Designing a minibinder against very short patch repair endonuclease

A surface that mixes greasy and charged side chains makes two demands on a binder: it must cover the nonpolar groups closely, and it must leave nearby charges with either a partner or access to water. This site, on very short patch repair endonuclease from Alphaproteobacteria, is such a surface. It offers a cluster of aromatic rings and a helix bearing aliphatic side chains, both bordered by basic residues.

Target sequence: MPSDSSTQPEPPVPAARSALMSRVRGANTKPELVVRRAVHALGYRFRLHRRDLPGSPDLVFPRLRLALFVHGCFWHRHQGCRRTTTPKTRVEFWANKFEANVRRDERVVAELQALGWRCETIWECETARPDELQPKLKRLLEAADRRPVS

The starting design is a minibinder of 73 residues in three helices: NEEKEKALERTIQHIEMANGFLYNELEDGTLTEEDKQQYIEAYKEYRDDFRALGDYENADLSQEIVELLELLQ

Modelled complex:
């Protein structure tokens, strides 16, 4: 594996990279916060963004072996959703990015399942309808809860 | 007006998309020079669109992102 960057001097991380990451960071998104509050109201305990798991799921329920993703509809390509529009400029550039993102999502789910985790997705558009979100979360969590002995 | 509000919403959606991809590629070290140039051109378009729509805060943010990308080694 001699071709990786560990065999050459790494350039220093410039102040520009750090500043740029700060400007484009989307941590603690509004849809994610809505799901956290709803899960909490249902009485379930979770961990956030476990780095030791593939894909760093947004919410992790270790007792239930459940990984929950909160996906933006636009960039995760939610099928049939009005929010999943197509850019009109740089079409090939964005299409390649979307395709790669979808493939990464698929790989992450497969890896988690191979490790024995359930994977579920809440879409951004679903977080805008609390009267539909709460029952969906309740069903999903209760289904996962029926397996484990606690 | 309604047309202006829809155009603004669309531009915000596009910049949020670009931000997400760019953040991930900066974080995992996969940003290529070719893609960096594509991002620069995209954020210049967002800047110009926001200016035309009167959203000077997002136009300035877009321009700041362009400048940081141009400094990136």
């Amino acid at each position: 594996m001699p071709s990786d960057s560990s065999t050459q001097p790494e350039p220093p991380v410039p102040a520009a990279r750090s500043a740029l990451m700060s400007r484009v960071r989307g941590a603690n998104t509004k849809p994610e916060l809505v799901v956290r509050r709803a899960v909490h109201a249902l009485g379930y305990r979770f961990r956030l963004h476990r780095r030791d798991l593939p894909g760093s799921p947004d919410l992790v329920f270790p007792r239930l072996r459940l990984a929950l993703f909160v996906h933006g509809c636009f960039w995760h390509r939610h099928q049939g959703c009005r929010r999943t529009t197509t850019p009109k400029t740089r079409v090939e550039f964005w299409a390649n990015k979307f395709e790669a993102n979808v493939r990464r999502d698929e790989r992450v789910v497969a890896e988690l399942q191979a490790l024995g985790w359930r994977c579920e997705t809440i879409w951004e558009c679903e977080t805008a309808r609390p009267d539909e979100l709460q029952p969906k979360l309740k069903r999903l969590l209760e289904a996962a809860d029926r397996r484990p002995v606690s | 007006n309604e047309e202006k509000e829809k155009a603004l919403e669309r531009t915000i959606q596009h910049i949020e998309m670009a931000n997400g991809f760019l953040y991930n590629e900066l974080e995992d070290g996969t940003l290529t020079e070719e893609d960096k140039q594509q991002y620069i051109e995209a954020y210049k378009e967002y800047r110009d669109d926001f200016r035309a729509l009167g959203d000077y805060e997002n136009a300035d943010l877009s321009q700041e992102i362009v400048e940081l990308l141009e400094l990136l080694q």

Every structure and outcome here comes from a prediction model, and no binding has been measured. Each mutant is built on the running best, initially the starting design, and is compared with it. All mutations are in the binder.

Mutant 1. F21L/E41W performs about as well in silico as the starting design, which remains the running best. In helix 1, leucine keeps the phenylalanine's packing against target W75, W94, K97 and N101, but no longer reaches F98. In helix 2, tryptophan lies against target R90, which the glutamate only grazed. Binder N24 gains a hydrogen bond to target N101, while binder Q13 loses its bonds to target R83 and T85. The gains and losses may cancel.

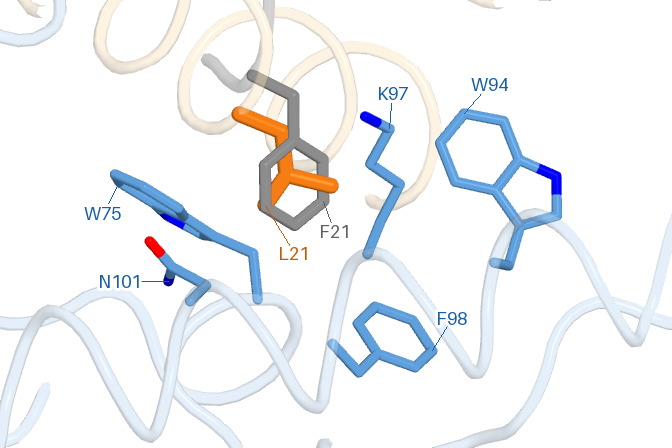
F21L beside target W75, W94, K97, F98 and N101, with the old side chain in gray, the new one in orange and target residues in blue. Each close-up shows one of several predicted models, with close polar atoms joined by dashes; the discussion ignores those that don't recur across predictions.

Mutant 2. A18M/E45T is a poorer predicted binder and is set aside. Methionine in helix 1 extends the alanine's contact with target W94 to F93 as well. In helix 2, the glutamate had a hydrogen bond to target T89 and a salt bridge with R90, whereas threonine manages only a hydrogen bond to R90. Losing the charge pair could be costly, but so could adding bulk beside the rings, since binder Y39 loses contact with target W94.

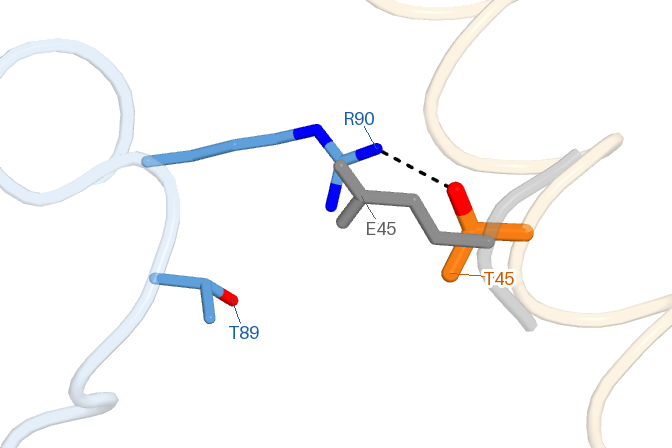
E45T with target T89 and R90.

Mutant 3. N24M/E25D makes no appreciable difference in silico and is not kept. Both positions lie in helix 1. Methionine rests on target W75, where asparagine had only glancing contact with W75 and R104. Aspartate, although shorter than glutamate, preserves the salt bridge with target K97, which may help explain why the pair is tolerated.

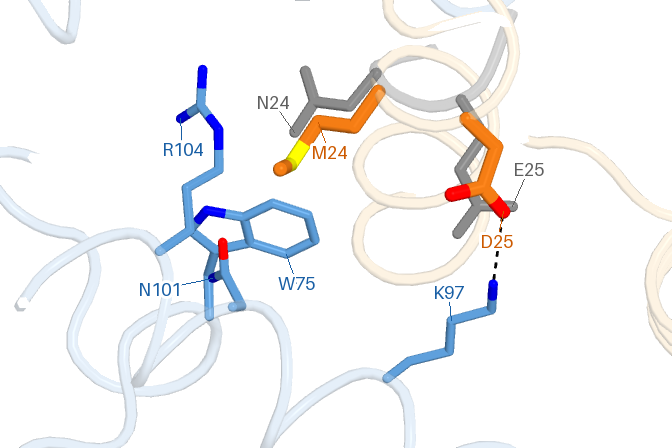
N24M and E25D among target W75, K97, N101 and R104.

Mutant 4. F21L/Q38L outperforms the starting design in silico and becomes the running best. This time L21 keeps all of the phenylalanine's partners, including target F98. In helix 2, leucine replaces glutamine against target F93, plausibly a better match for a nonpolar ring. Binder N24 also engages target N101 and R104. Comparison with mutant 1 points toward Q38L, but that mutant also carried E41W, so the credit cannot be assigned to either mutation alone.

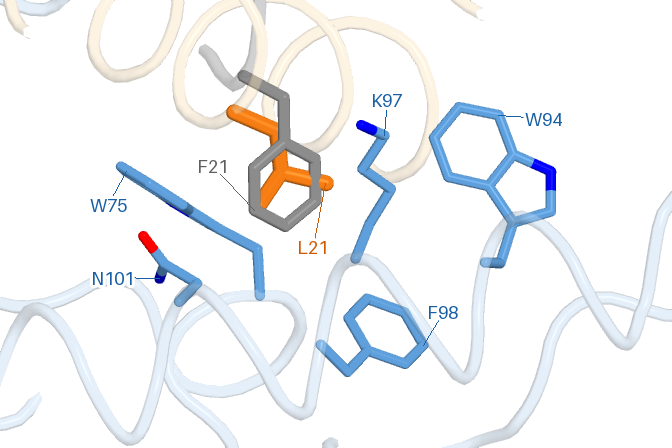
F21L with target W75, W94, K97, F98 and N101.

Mutant 5. L21Q underperforms the running best by a wide margin in silico and is discarded. Leucine sits among target W75, W94, K97, F98 and N101, while glutamine keeps only K97. The two side chains are similar in size, so polarity is the likely cause: an amide is costly to remove from water and finds little compensation among aromatic rings.

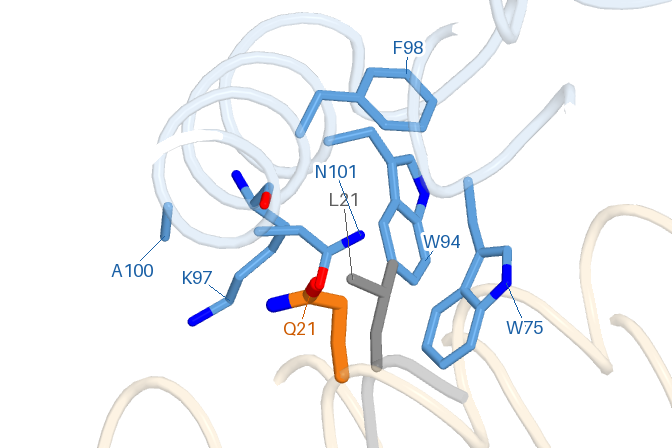
L21Q with target W75, W94, K97, F98, A100 and N101.

Mutant 6. L26F is about level with the running best in silico, so leucine stays. This helix 1 position faces target L20 and M21. Phenylalanine keeps both and adds packing and a backbone hydrogen bond to target R17, while binder E27 loses its salt bridge with target R104. There seems to be room for a ring here, but no net reward.

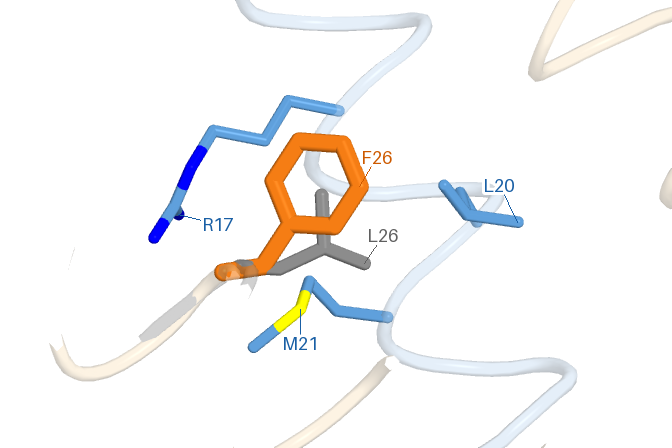
L26F with target R17, L20 and M21.

Mutant 7. E41M is a much poorer predicted binder and is dropped. In the running best, E41 forms a salt bridge with target R90, which methionine can only pack against. The whole binder shifts: its Q13 and H14 leave target F74, and its M17 meets target P31. The lost charge may contribute, but tryptophan was tolerated here in mutant 1, on the starting background, so an acid is not always required.

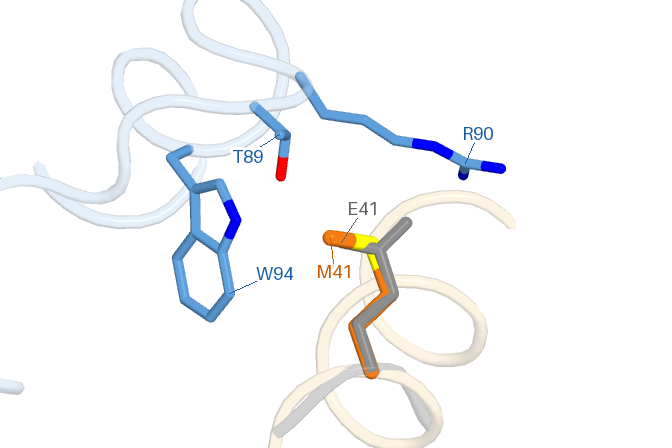
E41M with target T89, R90 and W94, the old binder laid onto the new pose.

Mutant 8. L68A is a better predicted binder and becomes the running best, joining F21L/Q38L. Leucine in helix 3 lay against target A19 and L20, and alanine touches only L20. Binder M17 also loses contact with target P87, so added contact does not explain the gain. Perhaps the smaller side chain, which also suits a helix well, lets the two surfaces meet more comfortably.

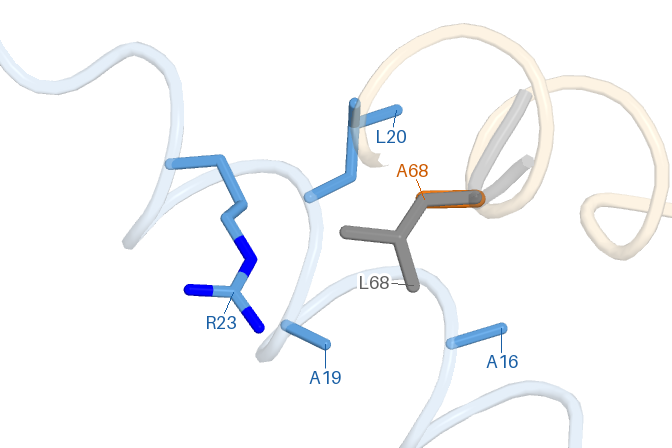
L68A with target A16, A19, L20 and R23.

Mutant 9. Q13L/M17Y underperforms badly in silico and is not carried forward. In helix 1, Q13 packed on target F74 and hydrogen-bonded to the backbone of R83, while M17 nestled among F74, W75, W94 and F98. The binder now shifts, placing leucine on target P31 and tyrosine against T29, P31, H71, G72 and E124. Leucine cannot make the glutamine's hydrogen bond, and a rigid tyrosine may not fit where methionine did. Either could drive the move.

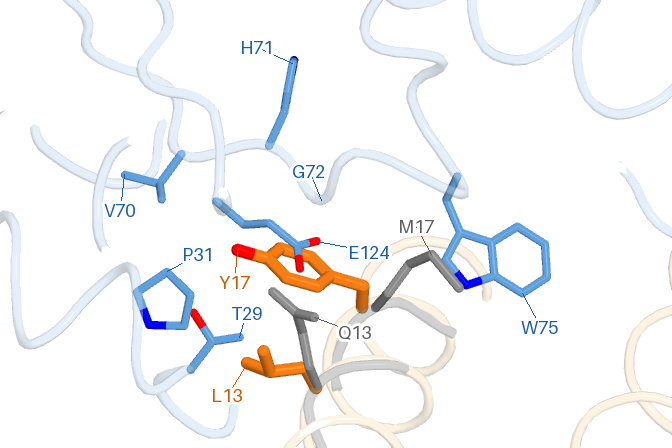
M17Y and Q13L with target T29, P31, V70, H71, G72, W75 and E124, the old binder laid onto the new pose.

Mutant 10. D28S is a far poorer predicted binder, so aspartate is retained. At the end of helix 1, it lies against target R104 and forms a salt bridge with it. Serine makes no lasting contact with the target, and neighboring binder E27 loses its own bridge to R104. This arginine appears to need acidic partners, for which a short, neutral hydroxyl is no substitute.

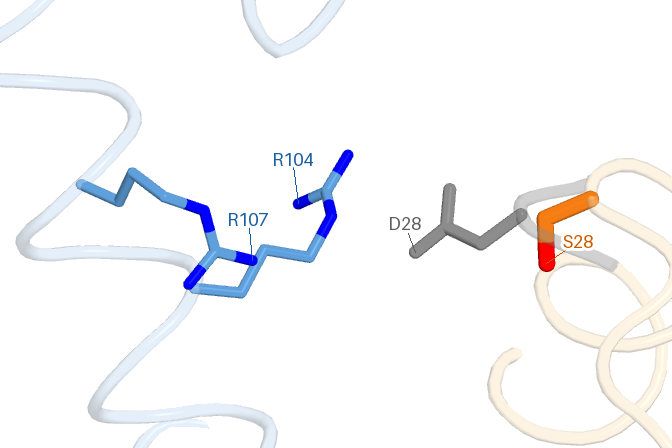
D28S with target R104 and R107.

Mutant 11. L71M leaves predicted binding essentially unchanged, and the running best stands. Near the end of helix 3, leucine and methionine alike merely brush target A16. Exchanging nonpolar side chains at the rim of the interface probably alters little of what is buried.

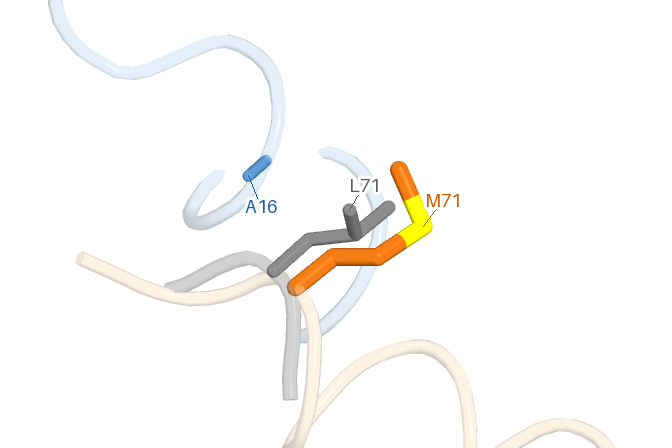
L71M beside target A16.

Mutant 12. E45Q/Q73V underperforms in silico and is set aside. Glutamine at position 45 keeps the shape of glutamate but not its charge, and the salt bridge with target R90 disappears. At the binder's C terminus, valine gives up a faint contact with target V13. Together with mutant 2, this suggests that the acid at position 45 is useful, although neither mutant changes it alone.

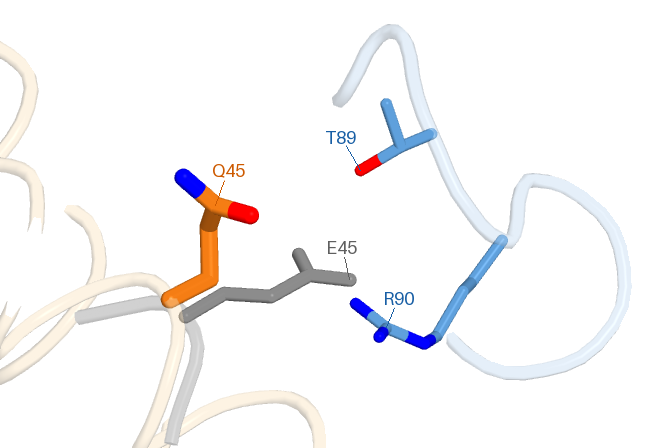
E45Q with target T89 and R90.

Mutant 13. N24V/A68L is a markedly poorer predicted binder and is discarded. In the running best, N24 hydrogen-bonds to target N101 and R104, whereas valine only skims W75. Leucine at position 68 regains target A19, but it reverses the gain of mutant 8 and probably accounts for part of the decline. Valine may add to it through lost hydrogen bonds or its poor fit in helices. Methionine was tolerated at position 24 in mutant 3, before those bonds had formed.

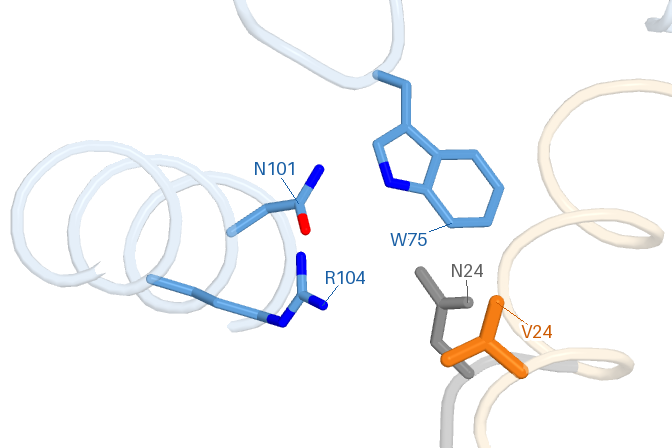
N24V with target W75, N101 and R104.

Mutant 14. H14G/T30S underperforms heavily in silico and is dropped. Histidine in helix 1 packs against target F74 and P87, while glycine scarcely reaches F74. Loop position 30 has no persistent target contact as either threonine or serine. H14G is therefore the likelier cause, since glycine both removes a packing surface and tends to loosen a helix, but the pair is not separated.

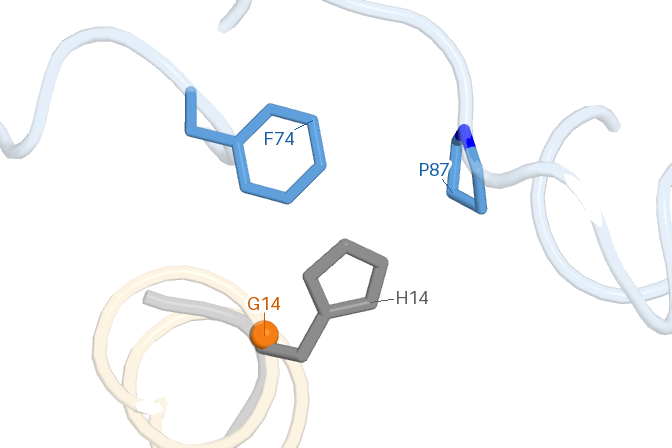
H14G with target F74 and P87.

Mutant 15. L21Q/L61Q is a much poorer predicted binder and is not kept. Glutamine at position 21 again holds only target K97, giving up W75, W94 and N101. In helix 3, L61 lay along target R23, and its replacement loses that contact. Because L21Q alone caused a large decline in mutant 5, this result says little about position 61.

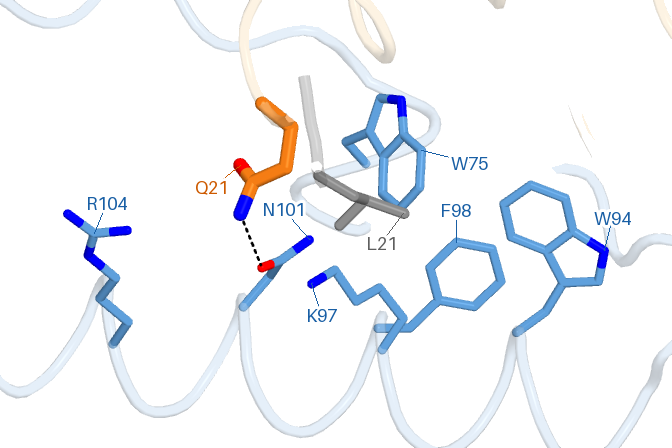
L21Q with target W75, W94, K97, F98, N101 and R104.

Mutant 16. L71I matches the running best in silico without displacing it. Leucine's slight contact with target A16 gives way to an equally slight one between isoleucine and target P11. As with methionine, the position appears too peripheral for the shape of a nonpolar side chain to matter much.

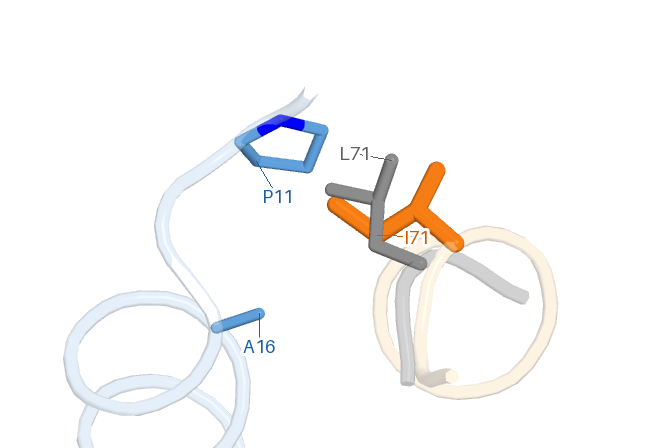
L71I with target P11 and A16.

Mutant 17. L26I underperforms sharply in silico, so leucine is retained. Isoleucine still packs on target L20 and M21 and also touches R17, but the backbone hydrogen bond to R17 is gone, as is the packing of binder D28 on target R104. These changes seem small for so large an effect. Since phenylalanine was tolerated, isoleucine's branch next to the backbone may be what disturbs this end of helix 1.

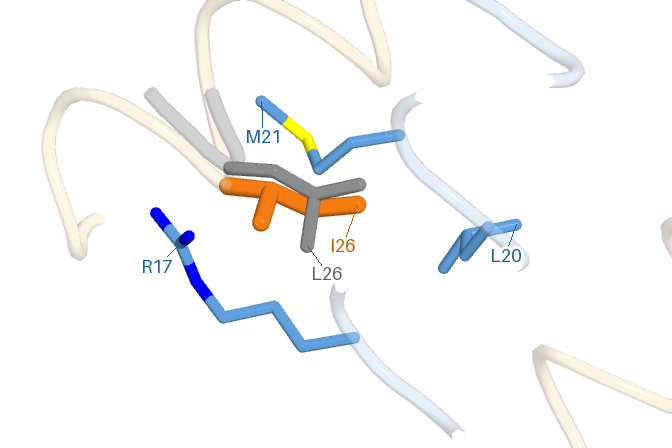
L26I with target R17, L20 and M21.

Mutant 18. Y46L is a far poorer predicted binder and is discarded. Tyrosine in helix 2 only grazes target W94, and leucine makes no stable target contact. Binder E45 gains a hydrogen bond to target T89, while binder D28 loses packing on target R104. The contacts do not account for the size of the loss. The ring may instead support the binder's own helical bundle.

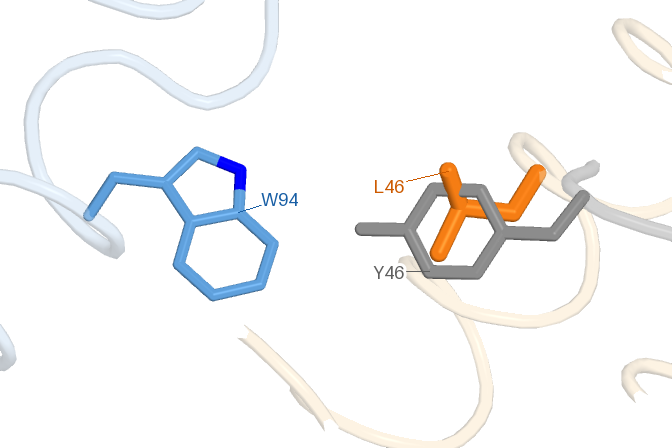
Y46L beside target W94.

The best design overall is mutant 8, which carries F21L/Q38L/L68A. It is a better predicted binder than the starting design, and its interface is modelled with confidence.

Final sequence: NEEKEKALERTIQHIEMANGLLYNELEDGTLTEEDKQLYIEAYKEYRDDFRALGDYENADLSQEIVEALELLQ

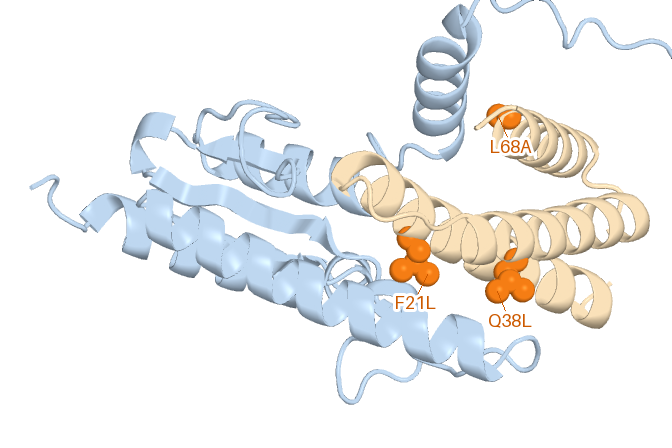
The final complex, with the target in pale blue, the binder in pale orange and the side chains that differ from the start as orange spheres.

Against this target, the predictions favor nonpolar cover for the aromatic cluster of F74, W75, F93, W94 and F98. Binder M17 and L21 occupy its center, with Q13 and H14 on target F74, and L38 and Y39 on target F93. The clearest requirement is a hydrophobic side chain at position 21. Against the target helix bearing L20 and M21, the predictions favor leucine or phenylalanine at binder position 26 and a small alanine at 68, while position 71 accepts several nonpolar residues.

Around these patches, the predictions favor acids facing the target's basic residues. The best evidence is for binder D28 with target R104, where binder N24 and E27 add polar contacts. Binder E45 with target R90 has weaker support, and the bridges from binder E25 and D35 to target K97 and from binder E64 to target R23 are modelled but never removed by mutation.

The predictions disfavor glutamine at binder position 21, isoleucine at 26, serine at 28, methionine at 41 and leucine at 46, and a return to leucine at 68. With less certainty, because the mutations come in pairs, they also argue against glycine at 14, valine at 24 and the combination of leucine at 13 with tyrosine at 17.